# Mutating a nanobody against a DUF4351 protein

The target was a DUF4351 domain-containing protein from Chromatiaceae: MIRLPAGLEADFRQELYAFEEQQHMPYVTTVEQAGIQKGLQQGEATILLRQLSTKFGAEAAEQYRTRIESAEPQQLEQWSERILSAETPETIFH

The starting nanobody, numbered sequentially along its chain, was: QVQLQESGGGLVQAGGSLRLSCAASGSDSSMNFMGWYRQAPGKQREFVAISFRGKDGVAGSVKGRFTISRDNAKNTVYLQMNSLEPEDTAVYYCNVDTFLEAYWGQGTQVTVSA

Folding the sequences together gives this model.
Amino acid sequence: MIRLPAGLEADFRQELYAFEEQQHMPYVTTVEQAGIQKGLQQGEATILLRQLSTKFGAEAAEQYRTRIESAEPQQLEQWSERILSAETPETIFH
Amino acid sequence: QVQLQESGGGLVQAGGSLRLSCAASGSDSSMNFMGWYRQAPGKQREFVAISFRGKDGVAGSVKGRFTISRDNAKNTVYLQMNSLEPEDTAVYYCNVDTFLEAYWGQGTQVTVSA
Repeated sequence: MIRLPAGLEADFRQELYAFEEQQHMPYVTTVEQAGIQKGLQQGEATILLRQLSTKFGAEAAEQYRTRIESAEPQQLEQWSERILSAETPETIFH
Repeated sequence: QVQLQESGGGLVQAGGSLRLSCAASGSDSSMNFMGWYRQAPGKQREFVAISFRGKDGVAGSVKGRFTISRDNAKNTVYLQMNSLEPEDTAVYYCNVDTFLEAYWGQGTQVTVSA
């Protein structure tokens, strides 16, 4: 069973409903559910990279890009919480 | 699309307080990060405070003096600034990061006189 990361389920569901209405598809298949999970991970990674660049600069975002883009959603959520109080990028990724 | 309305800036004496607010409006309810950055004359923009899913962070230089809060029903983020110092003088910018895009306010001037 594929589960959405905590805290993003409502946002993701709303975008999915808008997409389904535009495409006249009232529900998603199991294959589409796997694609939605990957898209959610990619979205979380994109947001974290943007926040990292905004708070610490583009070089910091580039230094950690590969780790962020390949991380599991639970890891991305943890790092998104750590960045709130981080004074350096290194304290996010320990 | 999201629009940001900042308010609450102004002139205040050292030791005083101000409360900034930033109301987000539009059709997007996927607000993830909401926060504040500031830019003083001749300096680079710097982080002040941020809120994410009921958790907050503030820059070390303002910890204990500034508090961020968020009213999700109004899509509004607040910055309570206490014990203001002349070094806090800057343009303060609201930042909202959604699932799709980042948005910035136009800025509000905060001036702290000695």

All structures and binding outcomes described here were predicted by computer, not measured.

1. K55→Y was strongly disfavored by the calculation, so the starting sequence remained the working design. The binder's K55, in CDR2, had rested against target E81. The tyrosine candidate could not be placed reliably, so it is only an inference that a positive charge suited this acidic neighbor.

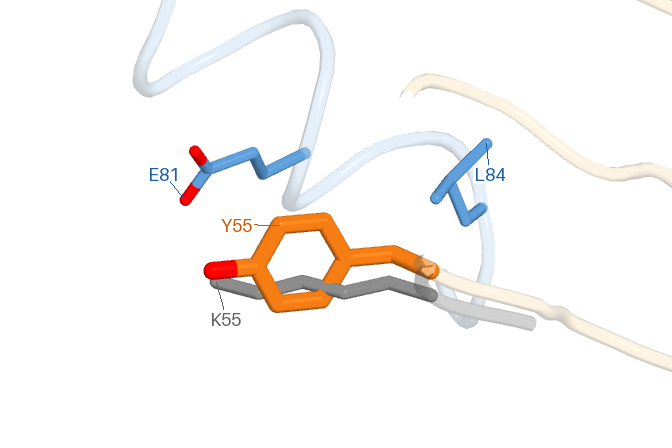
K55→Y near target E81 and L84, with the old side chain gray, the new one orange and target residues blue. In every panel, a dashed line is a polar contact in that particular model; the text counts only contacts that most of the models share.

2. E101→G, in CDR3, was expected to help and entered the working design. Both residues only grazed target R50, but the binder's D97 gained packing against target Q51. Removing the side chain may have let the loop settle more comfortably.

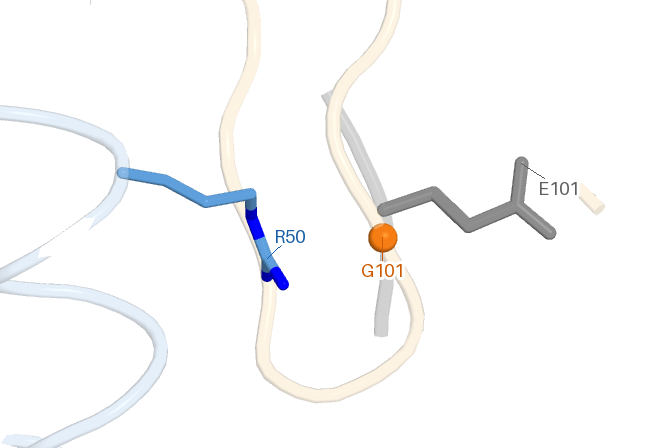
E101→G beside target R50.

3. T98→D was expected to hurt and was dropped. This CDR3 position hydrogen-bonded to target R50 through its backbone both before and after, so the contacts did not explain the result.

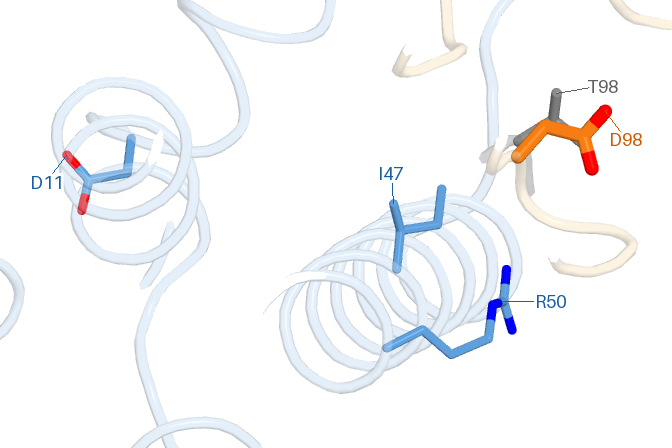
T98→D with target D11, I47 and R50.

4. R53→L + A102→E was disfavored. In CDR2, leucine gave up the salt bridge to target E77 and found no stable partner. In CDR3, alanine's faint contact with target R50 became a glutamate hydrogen bond to target T54, and the binder shifted. The lost charge pair was a plausible cost, though the two mutations were not separated.

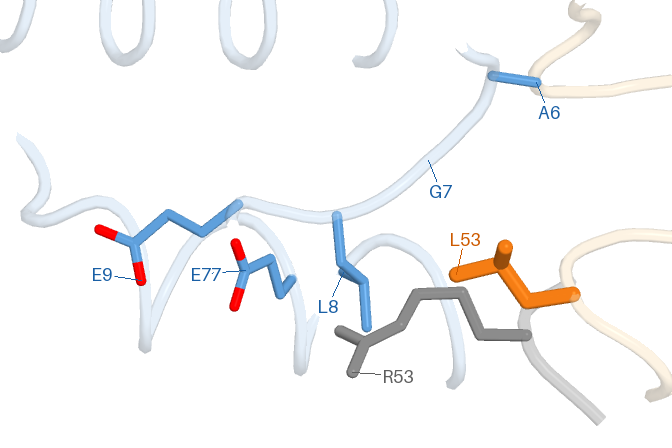
R53→L with target A6, G7, L8, E9 and E77.

5. F52→R was favored by the calculation and carried forward. Arginine preserved this CDR2 position's packing against target S80 and L84 while adding salt bridges to target E44 and E77, and the binder's R53 also paired with E44. The long arginine stem apparently did the ring's job, leaving its charged tip free to engage the acids.

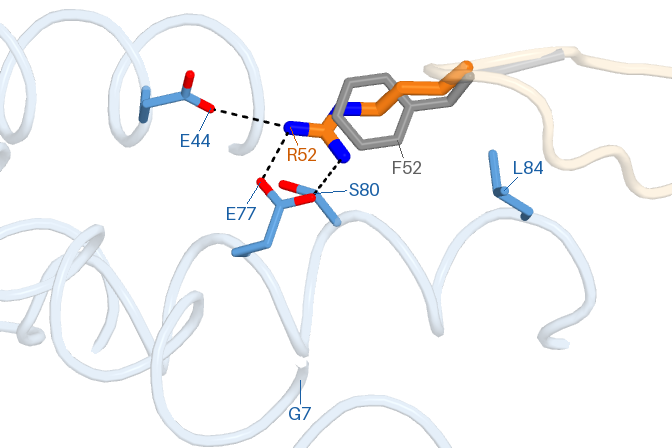
F52→R among target E44, E77, S80 and L84.

6. R52→G was expected to hurt badly, and arginine stayed. Glycine lost the salt bridges and packing, keeping only a glancing contact with target L84. The effect spread: binder F33 left target S80 and I83, and binder N95 lost its hydrogen bond to target Q51.

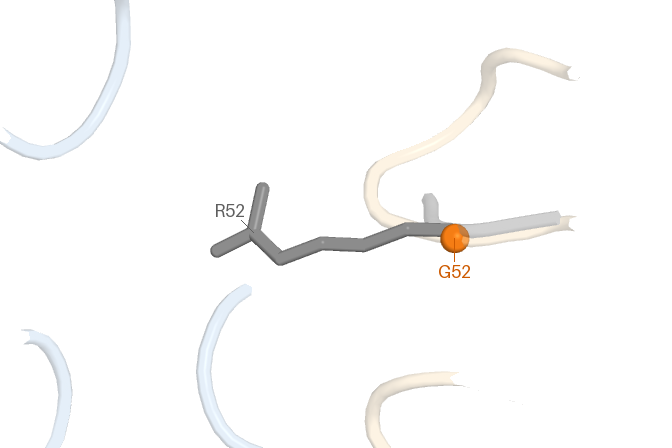
R52→G, with the old binder overlaid on the new pose.

7. F33→V + R52→N was heavily disfavored. The binder's F33, in CDR1, had spanned target I47, Q51, S80, I83 and L84, whereas valine reached only Q51. Asparagine at 52 touched target L84 but made no salt bridges, and binder R53 lost its bridge to target E77. Shortening either side chain could have contributed.

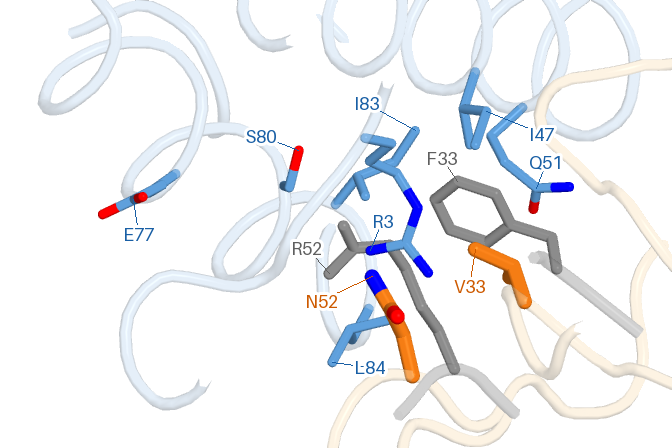
F33→V + R52→N with target I47, Q51, E77, S80, I83 and L84.

8. F33→Y made little difference to the prediction and was not adopted. Tyrosine kept the packing against target I47, Q51, I83 and L84, and exchanged packing against target S80 for a hydrogen bond to its backbone. The shared aromatic ring seemed to matter more than the hydroxyl.

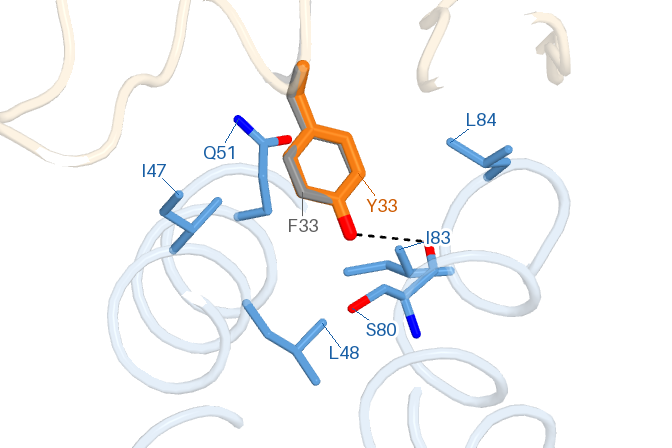
F33→Y overlaid in the new pose, with target I47, L48, Q51, S80, I83 and L84.

9. G101→L was expected to hurt substantially. Leucine, like glycine, merely brushed target R50, so direct contacts offered no explanation. Since glycine had outperformed both an acidic and a hydrophobic residue, the loop probably benefited from its small size or backbone freedom.

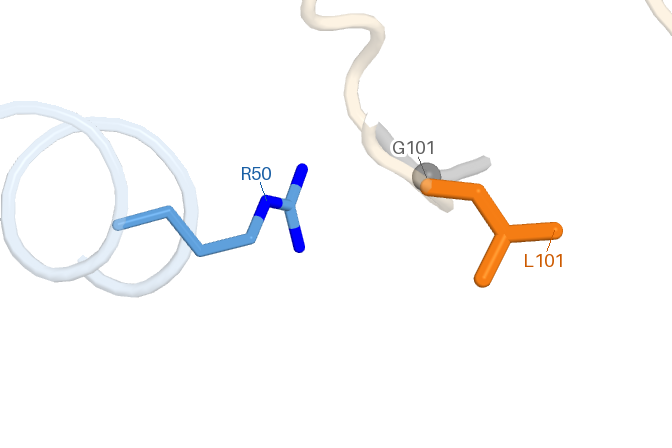
G101→L overlaid in the new pose, beside target R50.

10. T98→Q came out about even, and threonine remained. The backbone hydrogen bond to target R50 survived, although binder F99 lost contact with target I47. Glutamine was tolerated where aspartate had not been, which hinted that an uncharged side chain suited this position.

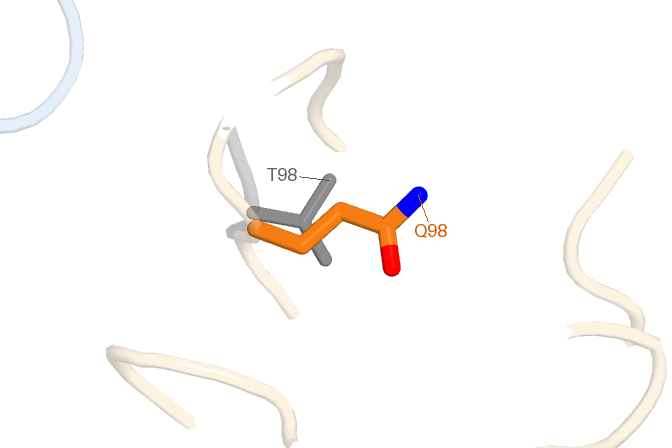
T98→Q, with the old binder superimposed on the new pose.

11. D28→I + M31→G was favored, and both mutations joined the working design. Neither CDR1 position had held a stable contact. Now I28 lightly touched target Q14 and A18, and the G31 backbone hydrogen-bonded to target Y17. Binder S27 and N32 gained hydrogen bonds to Q14, and binder S29 packed against Y17. In exchange, N32 left target I47, and binder R52 and R53 lost their bridges to target E44. CDR1 appeared to have settled against another target helix, though neither mutation could be credited alone.

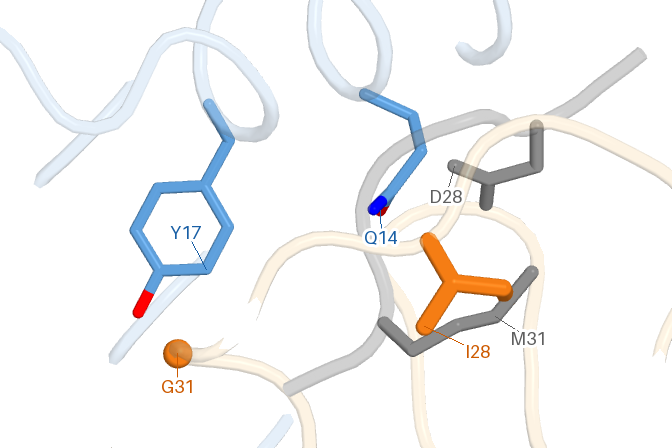
D28→I + M31→G overlaid in the new pose, with target Q14 and Y17.

12. With R52→V, the candidate was strongly disfavored. Arginine had been hydrogen-bonding to target Y17, bridging to E77 and lying against S80 and L84, of which valine retained only L84. The binder moved, and its S27, S29 and G31 lost their contacts with target Q14 and Y17. A restored bridge from binder R53 to target E44 did not compensate.

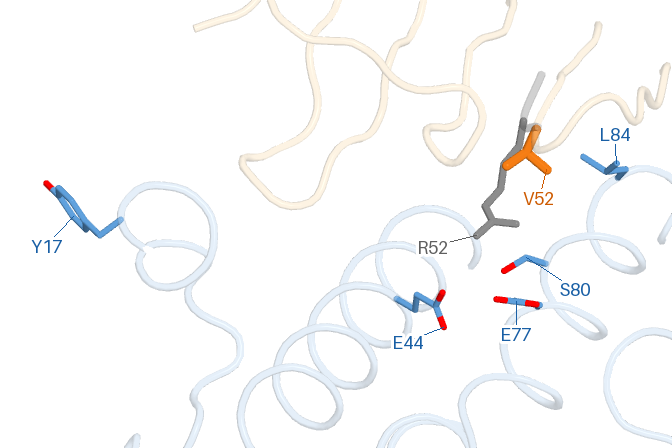
R52→V with target Y17, E44, E77, S80 and L84.

13. R52→Y was expected to hurt. Tyrosine covered target S80 and L84 and both touched and hydrogen-bonded to target E77, but lacked the salt bridge and the bond to target Y17. The pose changed and the same CDR1 contacts disappeared. The penalty was milder than valine's, suggesting that bulk supplied part of arginine's value and its charged tip the rest.

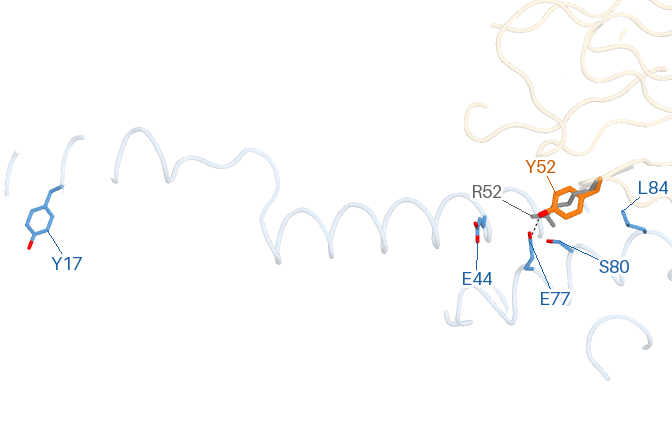
R52→Y amid target Y17, E44, E77, S80 and L84.

14. R53→E was disfavored by the calculation. A salt bridge to target E77 became a close approach of two negative charges, which presumably repelled. Binder R52 regained its bridge to target E44, but the CDR1 contacts from S27, S29 and G31 were lost again.

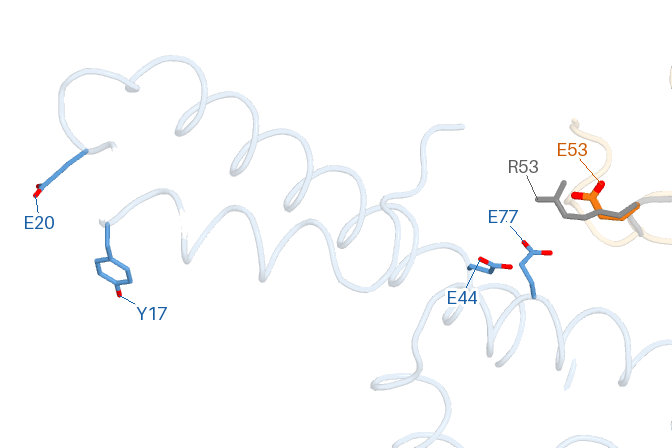
R53→E near target Y17, E20, E44 and E77.

15. S30→A + D97→N was expected neither to help nor to hurt, and was not kept. Binder position 30 had no lasting contact either way. Asparagine at 97 lost the salt bridge to target R50 but still lay against it, and hydrogen-bonded to target Q51 and T54. As the binder shifted, its F99 gained contacts with target T46 and R50 while S27, S29 and G31 lost theirs with Q14 and Y17. The gains and losses may have cancelled.

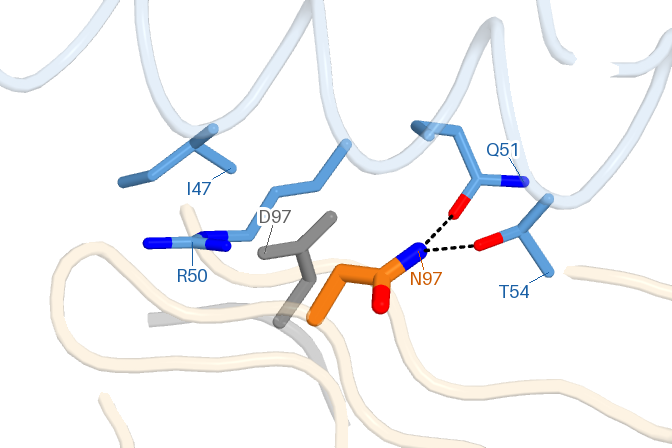
D97→N with target I47, R50, Q51 and T54.

16. F33→N + F99→T was expected to hurt severely. Asparagine at 33 contacted only target Q51, abandoning the hydrophobic patch around it. Threonine at 99 kept target G43 and I47 and picked up T46 and R50, but lost the ring's reach to R13, Q14, Y17 and L40. The binder repositioned and shed CDR1 contacts. Small polar residues seemed poor substitutes for these rings, although each mutation's share was unknown.

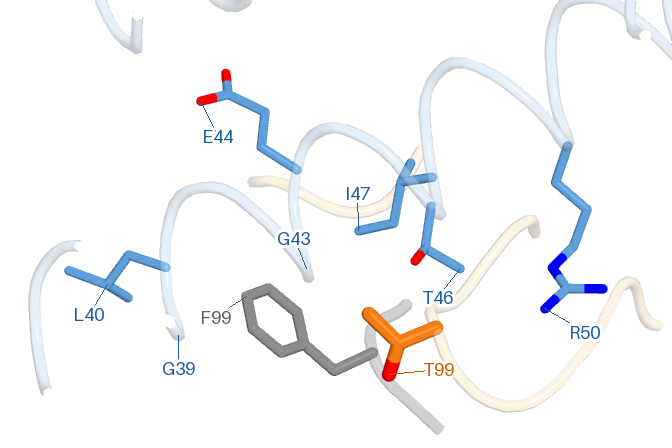
F99→T with target L40, G43, T46, I47 and R50.

17. S29→H + N95→S was disfavored, leaving the working design unchanged. Binder S29 had fitted against target Y17 and A18, whereas histidine only skimmed Q14, and neighboring CDR1 contacts were lost too. In CDR3, serine at 95 lost the hydrogen bond to target Q51. Too much bulk at 29, too little reach at 95, or both could have been responsible.

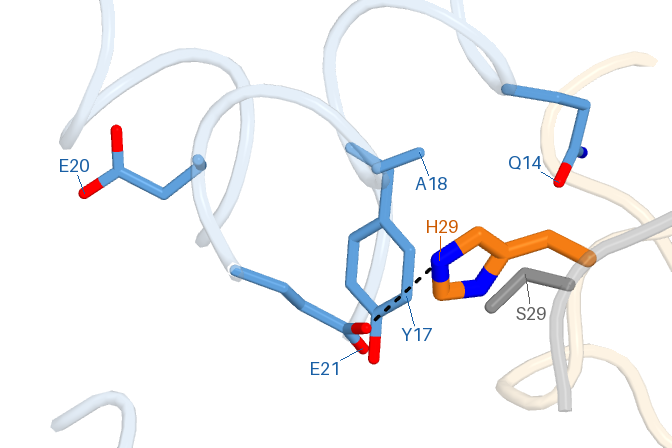
S29→H near target Q14, Y17, A18, E20 and E21.

The best design carried D28→I + M31→G + F52→R + E101→G and was strongly favored over the start by the calculation: QVQLQESGGGLVQAGGSLRLSCAASGSISSGNFMGWYRQAPGKQREFVAISRRGKDGVAGSVKGRFTISRDNAKNTVYLQMNSLEPEDTAVYYCNVDTFLGAYWGQGTQVTVSA

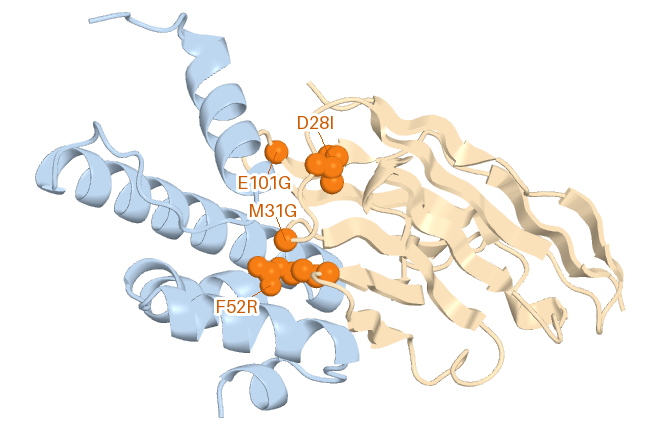
The final complex, with the target pale blue, the binder pale orange and side chains that differ from the start as orange spheres.

Against this target, the predictions favored an aromatic ring at binder position 33, either phenylalanine or tyrosine, over the hydrophobic patch of target I47, L48, I83 and L84. A second ring, binder F99, reached from target Q14 and Y17 across to L40 and I47. Nearby, the binder's polar N95 and D97 hydrogen-bonded to target Q51, with the charge at 97 apparently dispensable, while framework Y37, F47 and W104 covered target T54 and K55.

In CDR2, the predictions favored long, positive side chains: R52 and R53 facing target E77, and the binder's K55 facing target E81. They also favored glycine at binder position 101, and a CDR1 carrying I28 and G31 together, whose small residues lay close to target Q14 and Y17. They disfavored removing or reversing the CDR2 charges, especially with a short residue at 52, as well as aspartate at 98, leucine or glutamate at 101, and the paired mutations that removed aromatic rings or replaced S29 and N95.